Designing an antibody Fv against an acyl carrier protein

The target is an acyl carrier protein from Eubacteriales, possibly one domain of a longer protein: MKTKERVYAILRELGHTEALREEDGLQSDLGLDSLLMVTLLVELEEALQIELDESDMNPFALATVGDVVRLAEKYGGDGNE

The starting design, an antibody Fv with each chain numbered sequentially from its first residue: VH: QVQLVQSGAEVKKPGSSVKVSCKASGGDIFFMVISWVRQAPGQGLEWMGWIFSVLDAENYAQKFQGRVIITADESSNTAYMELNSLKSEDTAVYYCAKVRLSADLSALRLRLSPMDIWGQGTMVTVSS VL: DIVLTQTPLSLPVSLGDQASISCRSSQSLLLSDGKTYLHWYLQKPGQSPKLLIYKVSNRASGVPDRFSGSGSGTDFTLKISRVEAEDLGVYFCSQSDESDTVTFGAGTKLELK

This is the structural model for those sequences.
């Protein structure tokens, strides 16, 4: 499964929604609270089998669905961003 | 890599308090779960509690409720464990450890997993 | 409180032996997410504990494949296929429960005969 597809699957589960756009706000549109924002980072690490750098360990630096995709692709692919 | 460095050994009298520090490097303690575990001489491991600062959450083992206070200071990147009303049986090595988390998406919650990074330990001796 | 009972408490071995350590819990460790948060640590003399095995059977980074974990429900086992000198020390099992509380077994000392 491609990295973007995995991210969307996680976000659909966390936000209880099938319709996602890259501009959708994680908190404002998907309704993720503090617990779910932390859960998102933990699940990204586990599902993608990655270790996030210190600079990436703040869940509240992620604003939109697109931000999550870019973060995940940073660890899953070189030079495609 | 994340590392945890603890404060030095302490000798205390019964009835006093001790505050052990645990300084993190290679990561921001605000986003970590820090657990405290002690080991009396020649004995096994005993869990005391944990703190998760970003969620303003903490939990204590029932044995230590009312005597232990676990805190963290993001500006110094340091966790603390304070144990009050010390007794001779509190003589032990005290460890801090970073807890790895797992996600449970079906219940939309976090769960504690192993303690994967440990501090070097702090000997606290309680004697008259 | 969940109690973890380790047997044996002391396990004398020769280098090259297979070793087996049991951890039995007072109640099932299968949590509502279908997972079991049963872990194994090694504490060498004068050192902090180090993670060996997490969630029953997963080896931590850098842990040799001669270590394996197994079990379910209430019965769990750590096996060492060929004991080396660096494996000597005290082995602890631990668990975390639905309330995010932690308990440890009393430890098993792996030592030379």
């Amino acid at each position: 499964m491609k990295t973007k597809e995995r991210v969307y699957a996680i976000l659909r589960e966390l936000g209880h929604t099938e319709a996602l756009r890259e501009e959708d706000g994680l908190q404002s549109d998907l309704g993720l609270d503090s617990l779910l924002m932390v859960t998102l980072l933990v699940e990204l690490e586990e599902a993608l089998q990655i270790e996030l750098d210190e600079s990436d360990m703040n869940p509240f630096a992620l604003a939109t669905v697109g931000d999550v995709v870019r973060l995940a692709e940073k660890y899953g692919g070189d030079g495609n961003e | 890599q994340v590392q945890l460095v603890q404060s030095g050994a302490e000798v205390k009298k019964p009835g006093s308090s001790v505050k052990v520090s645990c300084k993190a490097s290679g990561g921001d303690i605000f986003f970590m779960v820090i657990s405290w575990v002690r080991q009396a001489p020649g004995q096994g491991l005993e869990w005391m509690g944990w703190i998760f600062s970003v969620l303003d959450a903490e939990n204590y083992a029932q044995k230590f409720q009312g005597r232990v206070i676990i805190t963290a200071d993001e500006s110094s990147n340091t966790a603390y464990m304070e144990l009050n009303s010390l007794k001779s049986e509190d003589t032990a090595v005290y460890y801090c450890a970073k807890v790895r988390l797992s996600a449970d998406l079906s219940a939309l919650r976090l769960r504690l997993s192993p303690m994967d990074i440990w501090g070097q330990g702090t000997m606290v001796t309680v004697s008259s | 409180d969940i109690v973890l009972t380790q047997t044996p408490l002391s396990l004398p071995v020769s280098l090259g032996d297979q070793a087996s350590i049991s951890c039995r819990s007072s109640q099932s460790l299968l949590l509502s997410d279908g997972k079991t948060y049963l872990h194994w640590y090694l504490q060498k003399p004068g050192q902090s504990p180090k993670l060996l095995i997490y969630k029953v059977s997963n080896r931590a980074s850098g842990v040799p494949d001669r270590f394996s974990g197994s079990g379910s429900g209430t019965d769990f086992t750590l096996k060492i296929s060929r004991v080396e000198a660096e494996d000597l020390g005290v082995y602890f099992c631990s668990q975390s429960d639905e309330s995010d509380t932690v308990t440890f077994g009393a430890g098993t000392k792996l030592e030379l005969k």

The structures and binding outcomes described here all came from a computer model that predicts structure; none was measured in a laboratory.

1. The first design carried the swap A103Y in CDR-H3 of VH, and its predicted affinity decreased. In the baseline, Ala103 sat against the target's Val42 and Glu43, and its backbone hydrogen-bonded to Glu46. Tyr103 kept the backbone bond and the Glu43 contact but exchanged Val42 for Thr39. Nearby, VH Phe52, Leu55 and Leu105 each lost a target contact, while VH Arg100 gained a salt bridge with Glu51. A likely reason is size: the larger ring may have disturbed neighbors that a small alanine left in place. The baseline stayed as it was.

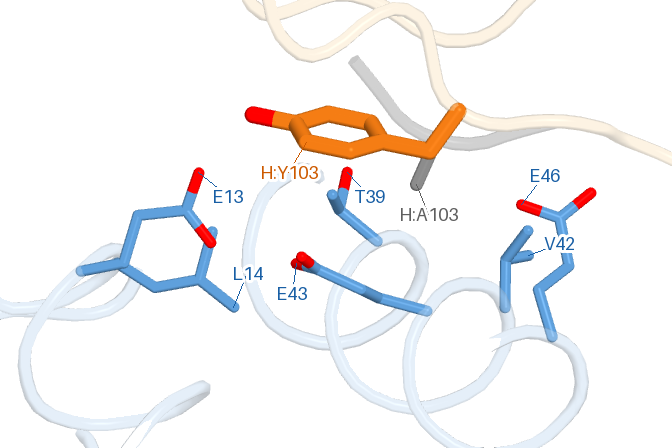
Close-up of VH A103Y, with the old side chain in gray, the new one in orange and target residues, including Thr39, Val42, Glu43 and Glu46, in blue. In every panel, a dashed line is a polar contact in that particular model; the text counts only contacts that most of the models share.

2. Next came F31I, in CDR-H1 of VH, a swap that was predicted to impair binding. Phe31 had rested against the target's Met57, Asn58 and Pro59, where a loop runs into a helix. Ile31 still met Met57 and Pro59 but no longer reached Asn58. Both side chains are hydrophobic, so the loss probably reflects the smaller surface of isoleucine and its lack of an aromatic ring. Phe31 was kept.

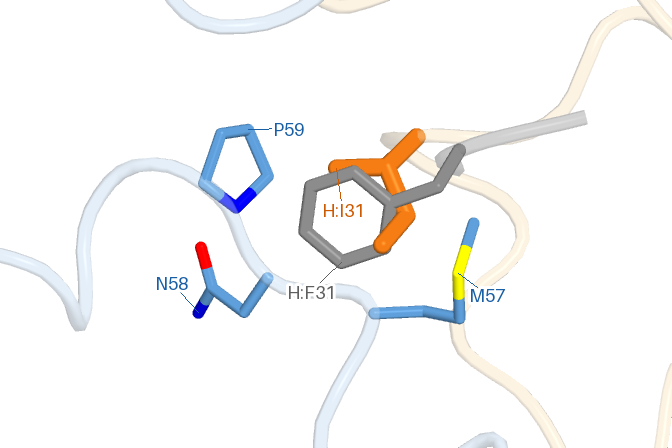
Close-up of VH F31I beside the target's Met57, Asn58 and Pro59.

3. G26Y, also in CDR-H1 of VH, was the third swap, and predicted affinity increased. Gly26 has no side chain and had only a marginal contact with the target's Glu54. Tyr26 lay against Asp53 and Glu54 and hydrogen-bonded to Asp53, while VH Lys98 gained a salt bridge with Glu54. The gain may come from giving this acidic loop both an aromatic surface and a polar group to meet. This design became the new baseline.

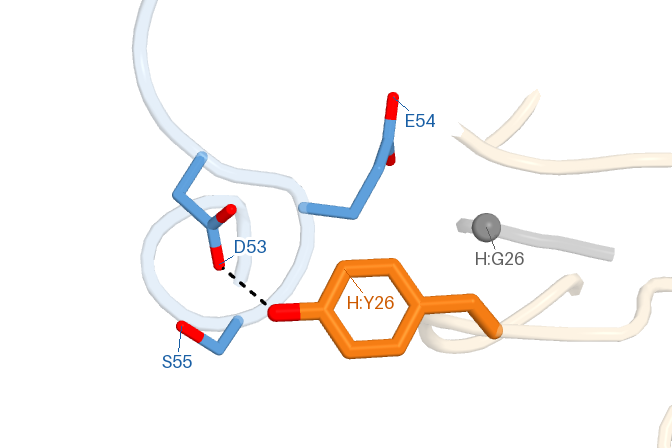
Close-up of VH G26Y beside the target's Asp53, Glu54 and Ser55.

4. The swap L110T, in CDR-H3 of VH, was tried on the new baseline and was predicted to improve binding. Leu110 had touched four target residues along one helix: Leu35, Val38, Thr39 and Val42. Thr110 kept only Val38 and Thr39. Fewer contacts came with a better prediction, so contact number alone does not explain the result; perhaps a smaller, partly polar side chain is more at ease beside Thr39. The baseline now carried G26Y/L110T.

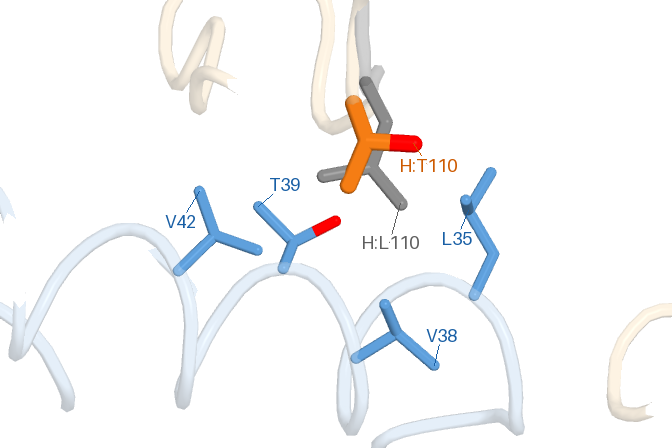
Close-up of VH L110T beside the target's Leu35, Val38, Thr39 and Val42.

5. Y26G put the original glycine back at VH position 26, this time with Thr110 present, and predicted affinity decreased. The hydrogen bond to the target's Asp53 and the contacts with Asp53 and Glu54 went with the tyrosine side chain. So did the salt bridge between VH Lys98 and Glu54, the contact of VH Val2 with Glu54, and that of VH Thr110 with Val38. The result agrees with the earlier G26Y swap, and again suggests that a side chain is useful here. Tyr26 remained in the baseline.

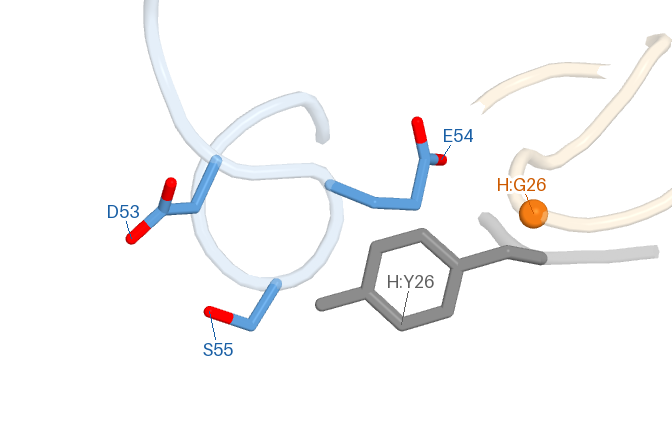
Close-up of VH Y26G beside the target's Asp53, Glu54 and Ser55.

6. With R109N, in CDR-H3 of VH, the predicted affinity fell sharply. Arg109 had made only slight contact with the target's Leu35 and Thr39, and Asn109 made no steady contact at all. The neighboring VH Thr110 also lost its contacts with Val38 and Thr39. Losing a positive charge near a target rich in acidic residues may have contributed, but the contacts do not fully account for so large a drop. The baseline kept Arg109.

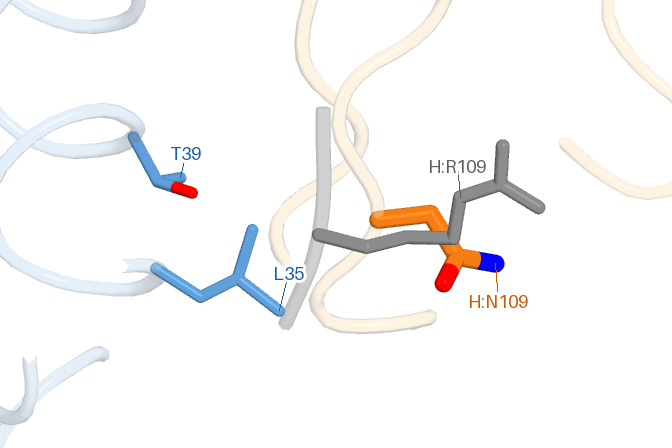
Close-up of VH R109N beside the target's Leu35 and Thr39.

7. A second aromatic residue was tested at VH position 26 with Y26W, and it was predicted to impair binding. Tyr26 touched the target's Asp53 and Glu54 and hydrogen-bonded to Asp53; Trp26 touched only Glu54. Tryptophan is larger and still aromatic, so bulk and aromaticity alone do not seem to be enough. The lost hydrogen bond to Asp53 is the likelier reason. Tyr26 stayed.

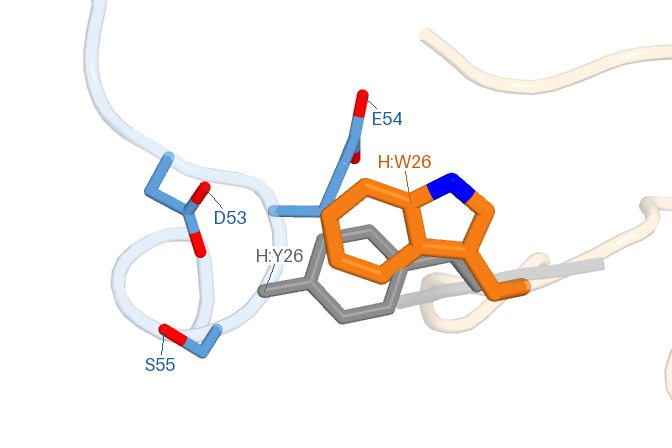
Close-up of VH Y26W beside the target's Asp53, Glu54 and Ser55.

8. L101E placed an acid in CDR-H3 of VH, and predicted affinity dropped by a large margin. Leu101 had made a hydrophobic contact with the target's Val42. For Glu101 the model gave no binding arrangement reliable enough to read contacts from. The chemistry still offers a plausible reason: a negative charge replaced a greasy side chain close to a surface that already holds several glutamates. The baseline was unchanged.

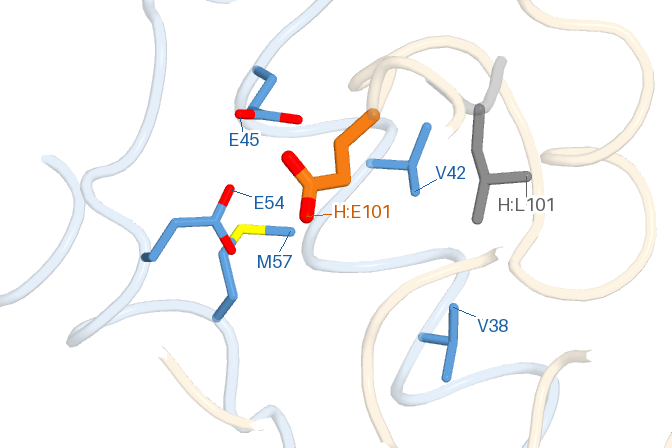
Close-up of VH L101E, with the variant laid onto the earlier design's pose, near the target's Val38, Val42, Glu45, Glu54 and Met57.

9. The swap L108Q, in CDR-H3 of VH, was predicted to improve binding. In the baseline, Leu108 touched only the target's Leu36. Gln108 kept that contact and added Leu14, and its side chain hydrogen-bonded to the backbone of Glu13 and Leu14 and to His16. A polar side chain probably suits this spot because exposed backbone and a histidine lie within reach, and leucine cannot hydrogen-bond to either. The baseline now carried G26Y/L110T/L108Q.

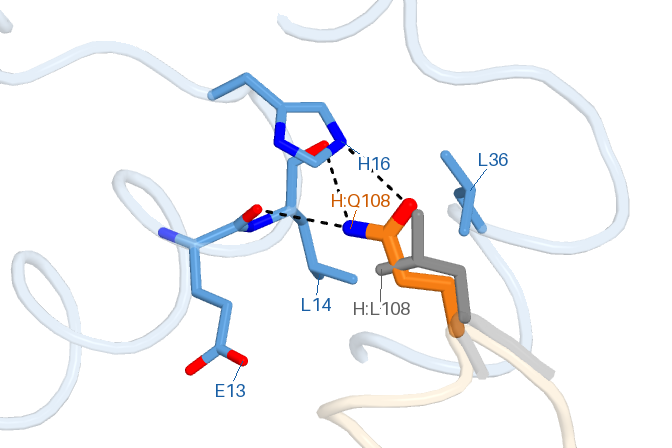
Close-up of VH L108Q beside the target's Glu13, Leu14, His16 and Leu36.

10. G27Y, in CDR-H1 of VH, set a second tyrosine next to Tyr26, and predicted affinity decreased. Gly27 had made only a faint contact with the target's Glu54. Tyr27 touched Glu54 and Met57, and its side chain hydrogen-bonded to the backbone of Leu52. In exchange, Tyr26 lost its hydrogen bond to Asp53 and its contacts with Asp53 and Glu54. The new side chain seems to have taken its neighbor's place rather than added to it. Gly27 was retained.

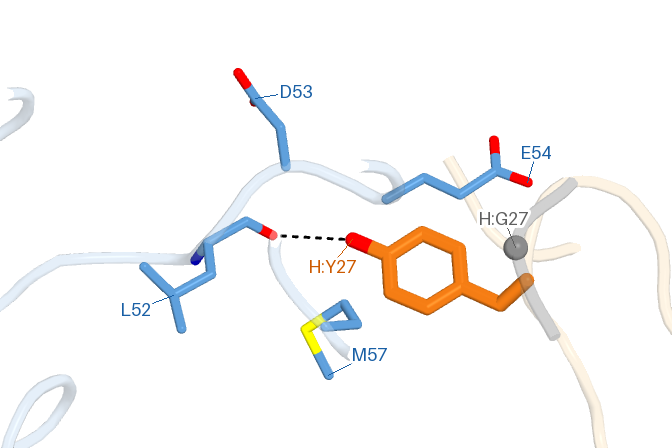
Close-up of VH G27Y beside the target's Leu52, Asp53, Glu54 and Met57.

11. At the same VH position, G27K offered a positive charge instead, and this swap too was predicted to impair binding. Lys27 formed a salt bridge with the target's Glu51, touched Glu51 and Met57, and hydrogen-bonded to the backbone of Leu52. VH Gln108 also gained a contact with His16. Yet Tyr26 again lost all its contacts with Asp53 and Glu54. As with G27Y, the new contacts apparently did not make up for displacing Tyr26, even with a favorable charge. The baseline kept its glycine.

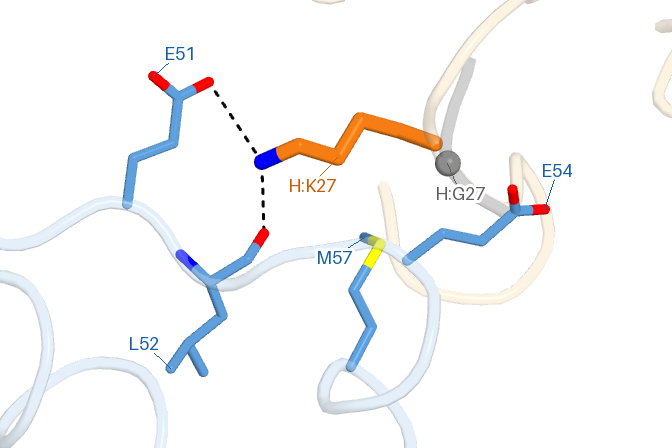
Close-up of VH G27K, with the old binder laid onto the new pose, near the target's Glu51, Leu52, Glu54 and Met57.

12. L105Y, in CDR-H3 of VH, lowered the predicted affinity. Leu105 had touched the target's Ile10, Glu13, Leu14 and Glu43. Tyr105 kept only Glu43 and gained a hydrogen bond to Glu46. VH Ala103 lost Val42, although VH Tyr26, Lys98 and Thr110 each picked up a contact. The likeliest cost was the hydrophobic contact with Ile10 and Leu14, which one new hydrogen bond may not have repaid. Leu105 stayed in the baseline.

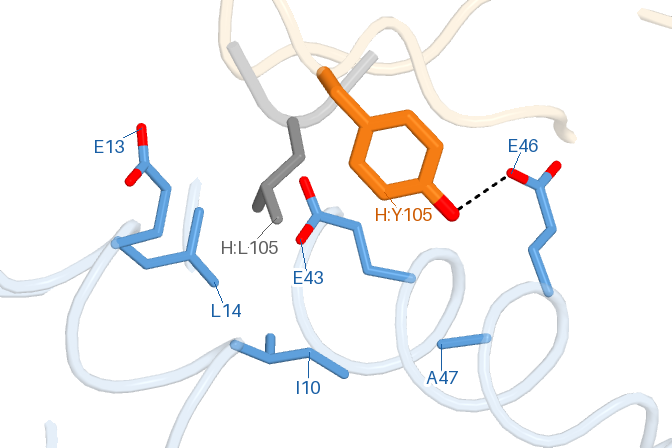
Close-up of VH L105Y beside the target's Ile10, Glu13, Leu14, Glu43, Glu46 and Ala47.

13. K98R exchanged one basic residue for another in CDR-H3 of VH, and predicted affinity was essentially unchanged. Lys98 had formed a salt bridge with the target's Glu54, and Arg98 formed the same one. VH Arg100 gained a salt bridge with Glu45, with no clear benefit. Positive charge is probably what matters most at position 98, and either residue supplies it. With no improvement to carry forward, the baseline kept Lys98.

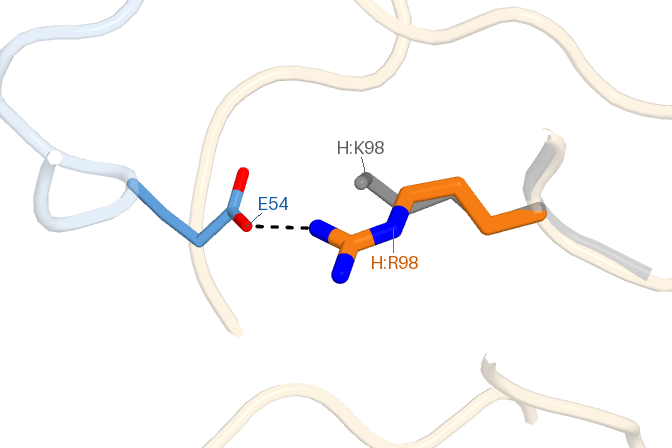
Close-up of VH K98R beside the target's Glu54.

14. S102Y, in CDR-H3 of VH, was predicted to impair binding. Ser102 had hydrogen-bonded to the target's Glu46; Tyr102 lay against Glu46 without that bond. The salt bridge between VL Lys55, in CDR-L2, and the same Glu46 was also lost. A small polar residue probably leaves room for both chains to reach this glutamate, whereas the bulkier tyrosine may crowd it. Ser102 was kept.

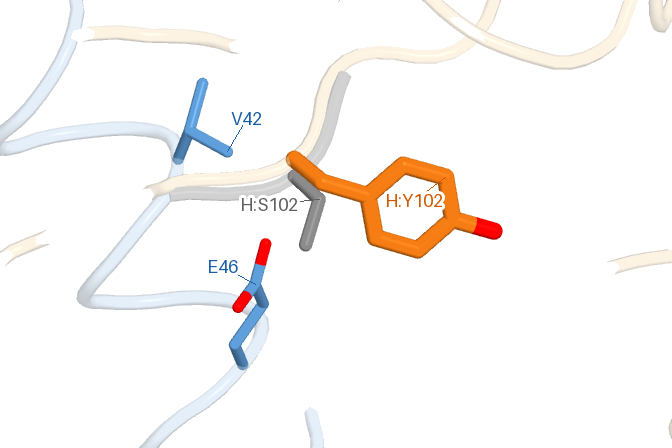
Close-up of VH S102Y beside the target's Val42 and Glu46.

15. T110S returned to CDR-H3 position 110 of VH, and predicted affinity decreased. Thr110 had touched the target's Val38 and Thr39. Ser110 hydrogen-bonded to Thr39 through both its backbone and its side chain but lost the contact with Val38. VH Phe31 also lost Met57, and VH Gln108 lost Leu14. Serine lacks threonine's methyl group, so the missing hydrophobic contact may have outweighed the added polar ones. Thr110 remained.

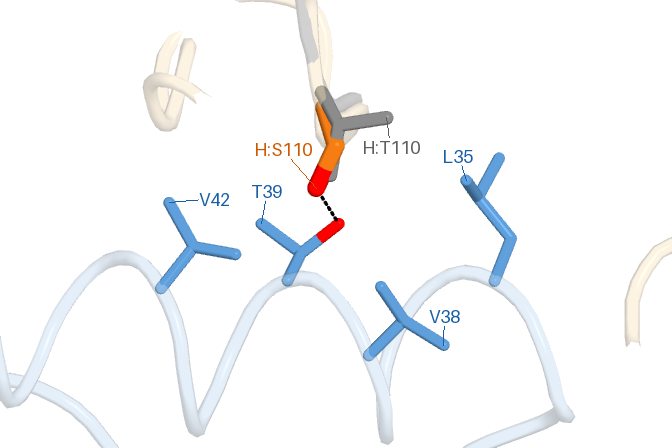
Close-up of VH T110S beside the target's Leu35, Val38, Thr39 and Val42.

16. T110L restored the starting leucine at VH position 110, now beside Tyr26 and Gln108, and it was predicted to impair binding. Leu110 regained the target's Leu35 and Val42 while keeping Val38 and Thr39. As in the earlier L110T comparison, the residue with more contacts had the poorer prediction. Threonine's intermediate size and mixed character may fit better than either leucine or serine, though the contacts alone do not show why. The baseline held.

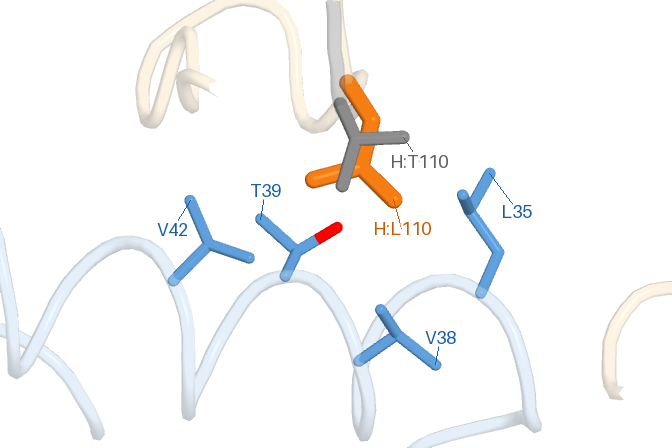
Close-up of VH T110L beside the target's Leu35, Val38, Thr39 and Val42.

17. With L105R, in CDR-H3 of VH, predicted affinity stayed about the same. Leu105's contacts with the target's Ile10, Glu13, Leu14 and Glu43 gave way to salt bridges with Glu13 and Glu43 and continued contact with Glu43. VH Lys98, Arg109 and Thr110 each gained a contact as well. Here charge pairing with two acids appears to have offset the lost hydrophobic contact. The swap was not carried forward.

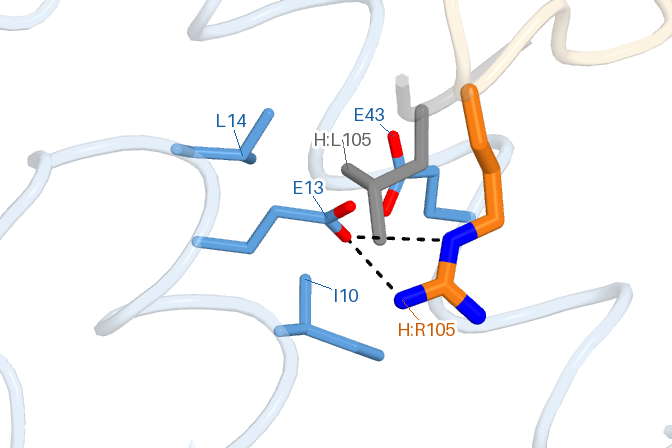
Close-up of VH L105R beside the target's Ile10, Glu13, Leu14 and Glu43.

18. L105V, at the same VH position, also left predicted affinity about level with the baseline. Val105 kept the target's Glu13, Leu14 and Glu43 and lost only Ile10. VH Gln108 lost its hydrogen bond to the backbone of Glu13 and its contact with Leu14. A shorter hydrophobic side chain seems to be tolerated here, probably because it still covers most of the same surface. Leu105 was kept.

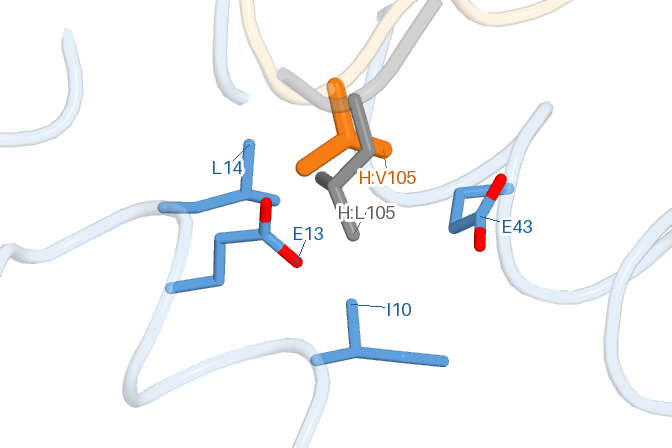
Close-up of VH L105V beside the target's Ile10, Glu13, Leu14 and Glu43.

The best design overall was the baseline carrying G26Y/L110T/L108Q, all in VH, and its predicted affinity was far higher than that of the starting design: VH: QVQLVQSGAEVKKPGSSVKVSCKASYGDIFFMVISWVRQAPGQGLEWMGWIFSVLDAENYAQKFQGRVIITADESSNTAYMELNSLKSEDTAVYYCAKVRLSADLSAQRTRLSPMDIWGQGTMVTVSS VL: DIVLTQTPLSLPVSLGDQASISCRSSQSLLLSDGKTYLHWYLQKPGQSPKLLIYKVSNRASGVPDRFSGSGSGTDFTLKISRVEAEDLGVYFCSQSDESDTVTFGAGTKLELK

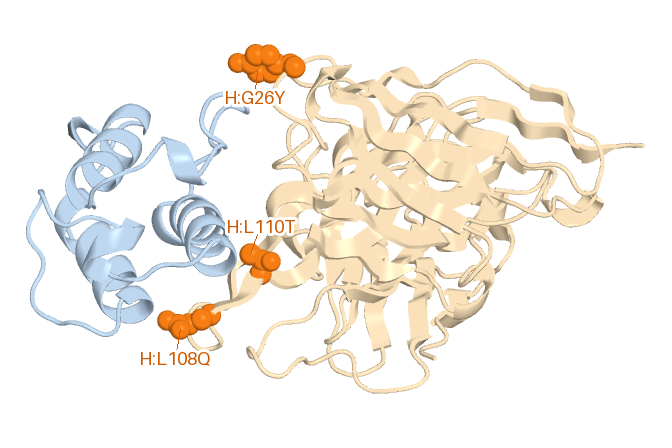
The whole final complex, with the target in pale blue, the binder in pale orange and the side chains that differ from the start shown as orange spheres.

What this target wants from a binder, as far as the predictions go, is a VH-led interface that mixes hydrophobic contact with well-placed polar and positive groups. At the acidic loop around Asp53 and Glu54, they favor tyrosine at VH 26, with glycine beside it at 27 so that the tyrosine keeps its place. A basic residue at VH 98 suits Glu54, and lysine and arginine looked equivalent. Phenylalanine at VH 31 was preferred to isoleucine against Met57, Asn58 and Pro59.

Along the helices, the predictions favor leucine at VH 101 near Val42, small residues at 102 and 103 near Glu46, and threonine at 110 beside Val38 and Thr39. Glutamine at 108 suits the polar groups around Glu13, Leu14 and His16. Position 105 is more permissive: leucine, valine and arginine came out about level, but tyrosine did not. Arginine at 109 appears important, for reasons its few contacts leave unclear.

The predictions advise against an acid at VH 101, bulky residues at 102 or 103, and any side chain at 27 that displaces Tyr26. They also caution against counting contacts: at position 110, the leucine that touched more of the target was predicted to bind less well than threonine.